# Nanobody substitutions against a DUF393 domain-containing protein

The target is a DUF393 domain-containing protein from Bergeyella zoohelcum.

Target sequence: MSKNIFILYDEKCRFCTRFAHWATEKNSSLAIVPIRSKEAKQLLKKRGVHFIDLQTVYFIKEEKVNTRSLAIFNIAYHLPFPYRLLSVFKFLPRSFTDYCYKIFAKYRTKF

Starting nanobody, numbered sequentially like the target: QVQLVESGGGLVQPGRSLRLSCAASGYTLRGQYSAWYRQAPGKQRELVASIIGYDDTIYADSVKGRFTISRDNGKNTVYLQMNSLKPEDTAVYYCNVNYEYYWGQGTQVTVSS

All structures and effects described here come from a structural model and remain predictions, unverified by measurement.

## L29->P, Q32->Y and Y54->D

The first variant combines L29->P and Q32->Y in CDR1 with Y54->D in CDR2, and is predicted to be harmful. In the starting binder, Q32 hydrogen-bonds to target T24 and the backbone of target L30, and rests against target A31. Binder L29 has no steady partner, and Y54 only grazes target K3 and N4. The variant cannot be placed reliably on the target. Losing the glutamine's hydrogen bonds is a plausible cause, but the other substitutions may contribute. The starting design remains the current lead.

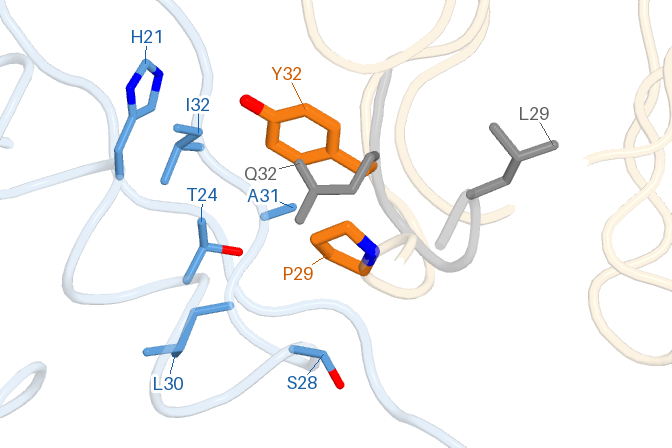
Binder Q32->Y and L29->P near target T24, L30 and A31, with old side chains in gray, new ones in orange and target residues in blue. Only one of the repeated predictions is pictured each time, with dashes for its possible hydrogen bonds; the discussion ignores those that don't recur across predictions.

## Y54->K and I58->L

With Y54->K and I58->L in CDR2, computed binding goes down and no dependable pose emerges. Binder I58 normally lies against K38, E39 and Q42 on a target helix. Leucine branches farther from the backbone and may fit that surface less well, while the new lysine could bring positive charge near target K3. Their effects cannot be separated, and neither is kept.

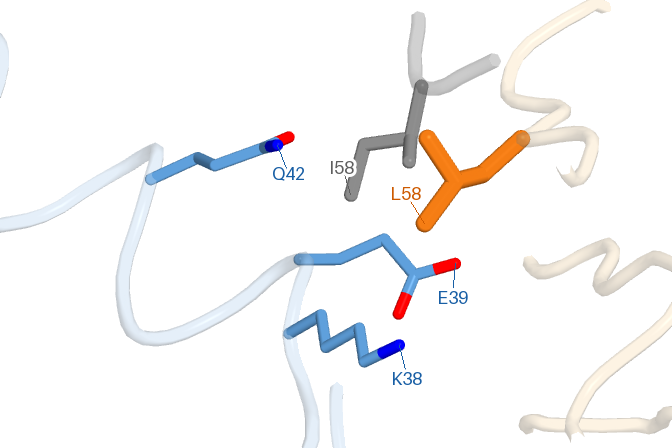
Binder I58->L beside target K38, E39 and Q42.

## I52->T

On its own, I52->T in CDR2 comes out behind in the prediction. The isoleucine sits against target F6, V33 and E39, bridging strand and helix residues. With threonine, the model finds no convincing complex. A shorter, more polar side chain probably covers the hydrophobic F6 and V33 poorly, and the current lead keeps I52.

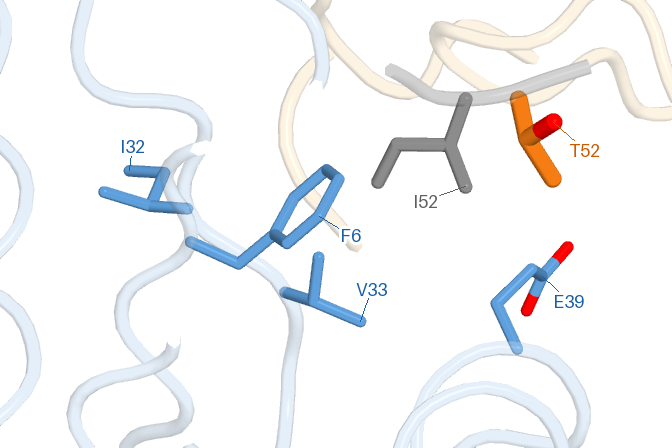
Binder I52->T among target F6, V33 and E39.

## T57->I

The CDR2 substitution T57->I is predicted to be harmless, with no clear gain. Threonine only brushes target Q42, whereas the isoleucine's backbone forms a hydrogen bond to it. Elsewhere, binder G31 loses its backbone hydrogen bond to target N4, so the changes may offset each other. The current lead is unchanged.

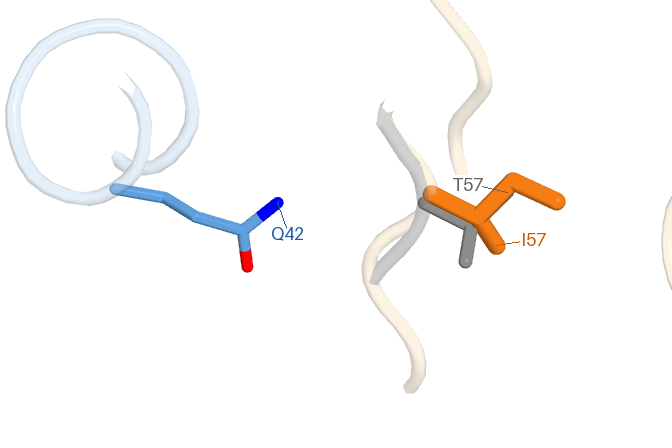
Binder T57->I next to target Q42.

## T57->I and Y99->H

Pairing T57->I with Y99->H in CDR3 is predicted to be helpful. Binder Y99 rests on target P34, and the smaller histidine ring reaches both P34 and its strand neighbor V33. Here I57 merely skims target Q42, as threonine did. The backbone hydrogen bond to target N4 passes from binder G31 to Y54. Since T57->I alone changes little, histidine probably supplies the gain in this setting. Both substitutions enter the current lead.

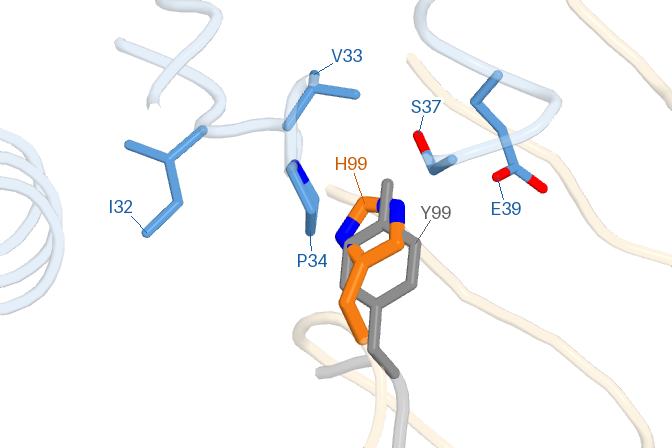
Binder Y99->H near target V33 and P34.

## Y54->L

Computed binding holds roughly level with Y54->L. Leucine preserves the binder's backbone hydrogen bond to target N4 and adds packing against S2 and N4, near the start of the target chain. The extra contact brings no evident benefit, suggesting that the main chain matters more here than the choice between these side chains. The current lead retains tyrosine.

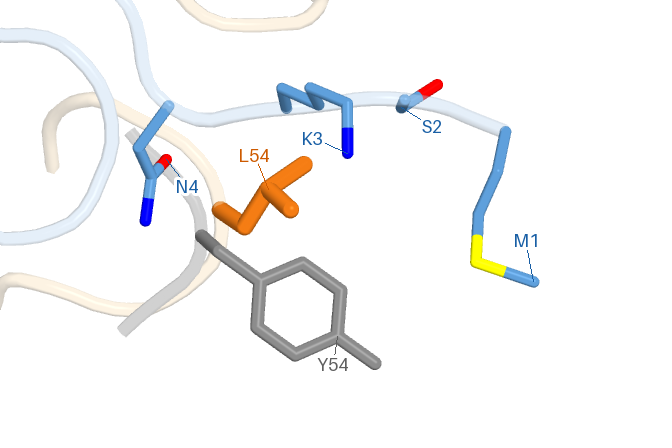
Binder Y54->L alongside target S2, K3 and N4.

## Y54->L and D56->M

When Y54->L is joined by D56->M, also in CDR2, the variant comes out behind in the prediction and has no trustworthy pose. In the current lead, D56 packs against target L43 and forms a salt bridge with K46 on the same helix. Methionine offers a hydrophobic surface but cannot pair with the lysine's charge. Because Y54->L is tolerated alone, loss of the aspartate is the likely cause. The variant is set aside.

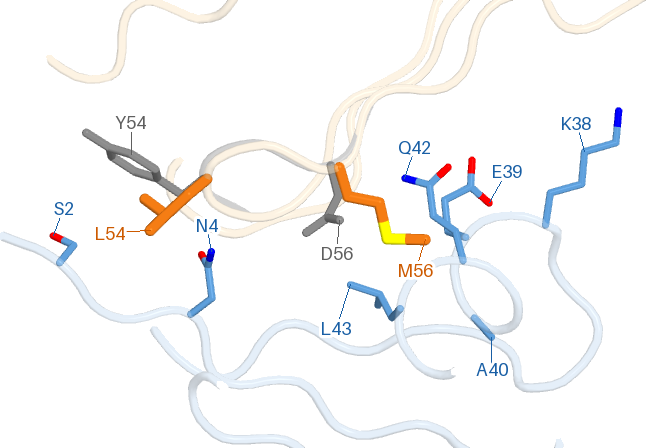
Binder D56->M and Y54->L, overlaid on the earlier pose, with target S2, N4, Q42 and L43.

## Y33->R, Y54->L and H99->Y

Computed binding goes up when Y33->R in CDR1 is combined with Y54->L and the reversion H99->Y. Binder Y33 simply leans on target E39; arginine keeps that packing and adds a salt bridge. The restored Y99 covers target V33 and P34, as histidine did, but also reaches E39 and hydrogen-bonds to it. Binder L54 again packs against target S2 and N4 with its backbone hydrogen bond intact, while I52 loses its packing on target V33.

Surrounding the glutamate with a positive charge and a hydroxyl donor is a reasonable explanation, although the contributions of R33 and Y99 are not isolated. This variant becomes the current lead.

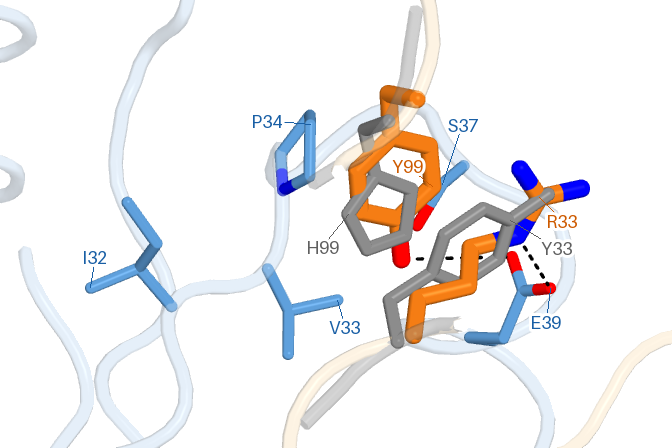
Binder H99->Y and Y33->R around target V33, P34 and E39.

## Y99->L

The substitution Y99->L is predicted to be harmful. The tyrosine's packing on target V33, P34 and E39 disappears along with its hydrogen bond, and leucine finds no lasting partner. The binder shifts, bringing its L47, S50 and I52 against target K38, E39 and L43 respectively, but these contacts evidently do not compensate. Since both tyrosine and histidine engage the target strand, a flat ring seems to suit this site. The current lead keeps Y99.

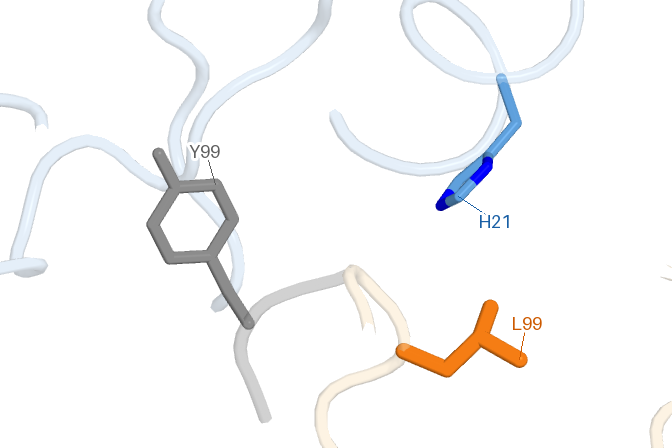
Binder Y99->L with target H21, the old binder superimposed on the new pose.

## R30->I, D55->E and Y101->N

A variant carrying R30->I in CDR1, D55->E in CDR2 and Y101->N in CDR3 comes out far behind in the prediction. Beforehand, binder R30 makes only glancing contact with target S2 and S28, and D55 with N4, while Y101 packs against H21 on a target helix. Afterward, no reliable pose remains. Asparagine would give up the aromatic surface facing H21, but any of the substitutions could be responsible, and none is carried forward.

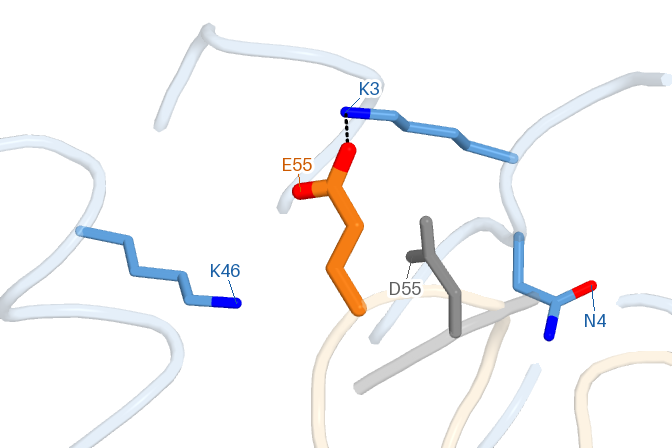
Binder D55->E near target K3, N4 and K46.

## R30->L and S50->Y

Computed binding goes down sharply with R30->L and the CDR2 substitution S50->Y, and the model cannot settle on a complex. Binder S50 hydrogen-bonds to target E39, where a bulky tyrosine could crowd the other side chains around the glutamate. However, both variants that replace binder R30 with a hydrophobic residue fare badly, so the arginine may matter more than its light contacts imply. The current lead stands.

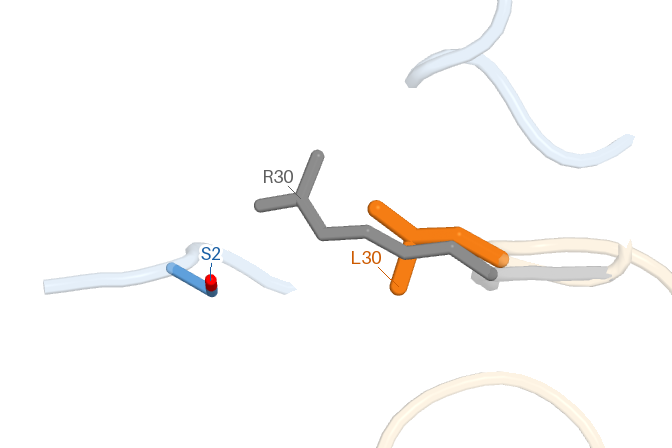
Binder R30->L near target S2, with the variant laid over the earlier pose.

## S50->I

Taken alone, S50->I is predicted to be harmful. The serine's hydrogen bond to target E39 gives way to a marginal contact, and binder I52 also loses its packing against that glutamate. Isoleucine adds bulk and has no side-chain donor. Together with the tyrosine variant, this suggests a need for a small polar residue, and S50 stays.

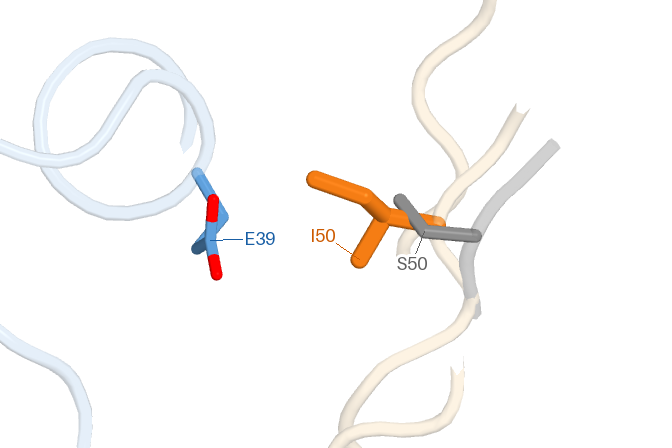
Binder S50->I facing target E39.

## G31->P

With G31->P in CDR1, computed binding goes up substantially. The glycine scarcely meets target A31, whereas proline packs against both A31 and S29, where a target loop leads into a strand. Neighboring binder Q32 gains a hydrogen bond to the backbone of target I32, while giving up one to the backbone of S28 and its packing on A31. Proline adds a compact nonpolar surface and restricts the main chain, so it may both fill a gap and hold CDR1 in a useful shape. The variant becomes the current lead.

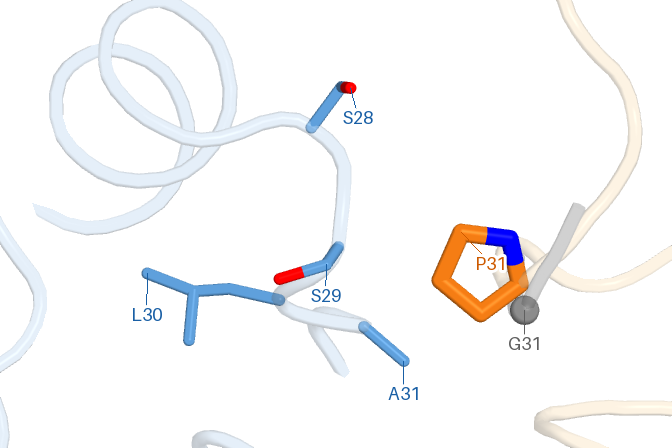
Binder G31->P beside target S28, S29, L30 and A31.

## G53->S

The CDR2 substitution G53->S is predicted to be very harmful. Glycine lightly touches target N4 and F6, and serine retains only the faint N4 contact. The larger change is next door: binder L54 loses its packing on target S2 and K3 and its backbone hydrogen bond to N4. A new backbone hydrogen bond from binder D55 to target K46 does not make up for this. Glycine probably permits a loop shape or close approach that even serine disturbs, and it remains in the current lead.

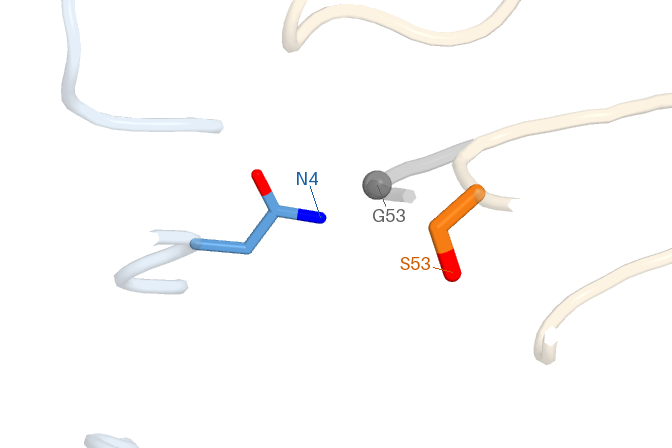
Binder G53->S near target N4, with the old binder aligned to the new pose.

## P31->F and Y99->H

Together, P31->F and Y99->H come out far behind in the prediction. Phenylalanine keeps contact with target S29 but trades A31 for S2. Histidine still covers target V33 and P34, yet lacks the tyrosine's packing on S37 and E39 and its hydrogen bond to E39. Elsewhere, binder N98 gains a hydrogen bond to target H21, and I57 loses its backbone hydrogen bond to target Q42.

Histidine was part of an earlier gain, so the loss may reflect removal of the proline, a preference for tyrosine once binder R33 is present, or both. Neither substitution is kept.

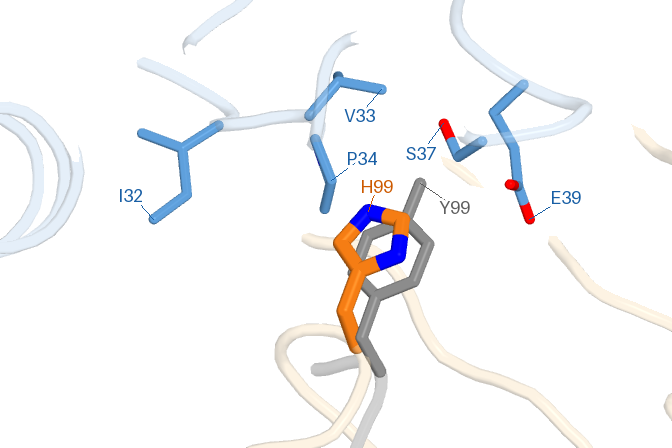
Binder Y99->H with target V33, P34, S37 and E39.

## D55->Q

D55->Q is predicted to be harmless, leaving the outcome about level. The binder's aspartate only skims target N4, and glutamine has no persistent contact. The negative charge appears dispensable at this peripheral position, but with nothing gained, the current lead keeps D55.

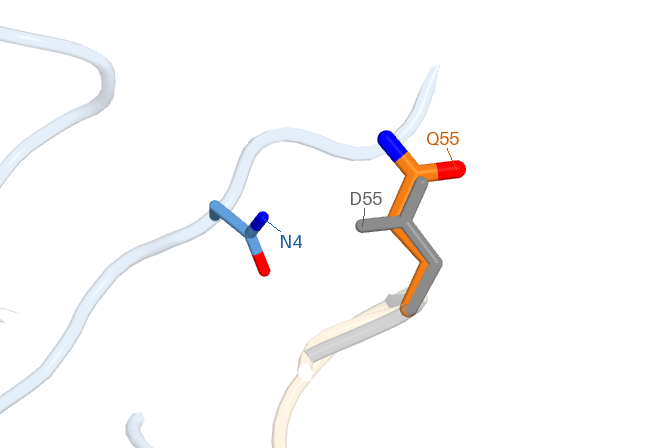
Binder D55->Q near target N4.

## N98->D

Computed binding is essentially unchanged by N98->D in CDR3. Asparagine grazes target H21 and I32, while aspartate forms a hydrogen bond to H21. The new bond yields no clear advantage, perhaps because a carboxylate is costly to remove from water. The current lead retains N98.

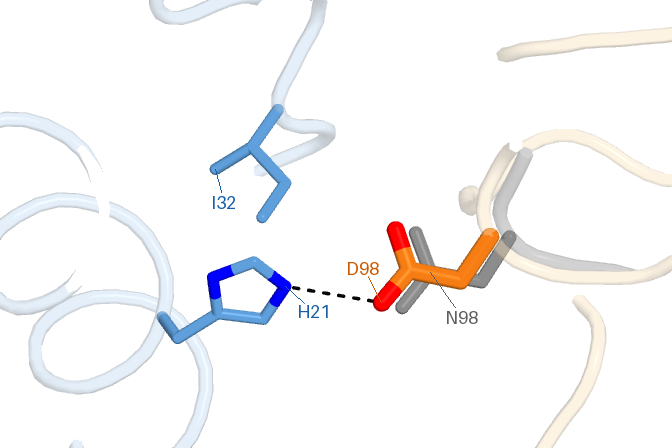
Binder N98->D next to target H21 and I32.

## R33->V, I52->L and I58->L

Combining R33->V, I52->L and I58->L sends computed binding steeply down and leaves no credible pose. All of these binder positions touch target E39 in the current lead, with I52 also against target F6 and I58 against K38 and Q42. Valine cannot form the arginine's salt bridge, and the leucines reshape the packing around it. The loss cannot be assigned to one substitution, and the variant is dropped.

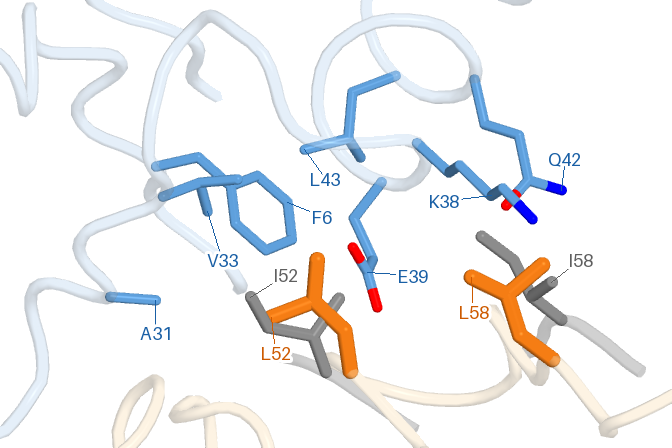
Binder I52->L and I58->L with target F6, K38, E39 and Q42.

## The resulting design

The best design carries G31->P, Y33->R, Y54->L and T57->I. It comes out far ahead of the starting nanobody in the prediction, and its interface is modelled with confidence.

Final sequence: QVQLVESGGGLVQPGRSLRLSCAASGYTLRPQRSAWYRQAPGKQRELVASIIGLDDIIYADSVKGRFTISRDNGKNTVYLQMNSLKPEDTAVYYCNVNYEYYWGQGTQVTVSS

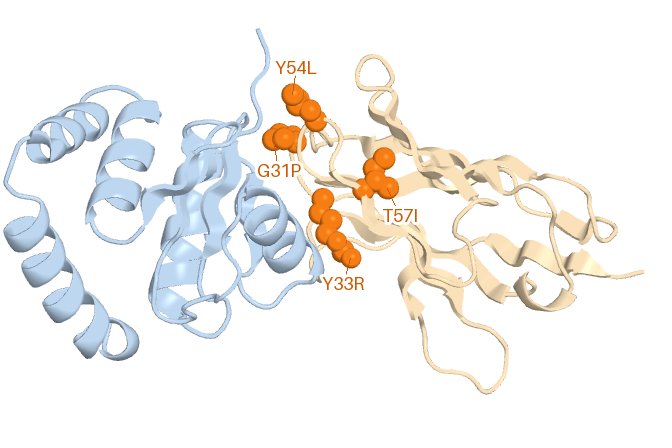
The whole final complex, with the target in pale blue, the binder in pale orange and side chains that differ from the start as orange spheres.

## What this target wants from a binder

The predictions favor a binder organized around target E39, with a positive side chain at binder position 33, a small hydrogen-bonding serine at 50 and a tyrosine at 99 that also covers target V33 and P34. They favor hydrophobic packing from binder I52 against target F6 and from I58 along the helix, with an acidic residue at 56 paired to target K46.

In CDR1, the clearest predicted gain comes from proline at 31, against target S29 and A31. In CDR2, glycine at 53 appears to let the backbone of residue 54 reach target N4. Binder Q32, which hydrogen-bonds to target T24 and nearby backbone, and Y101, against target H21, also look worth keeping, as does R30, though each is only changed in combination.

The modelled interface tolerates tyrosine or leucine at binder position 54, glutamine at 55, threonine or isoleucine at 57 and aspartate at 98. The predictions argue against adding a side chain at 53, adding bulk at 50, making 52 smaller and polar, removing the ring at 99, or giving up the salt bridges to target E39 and K46.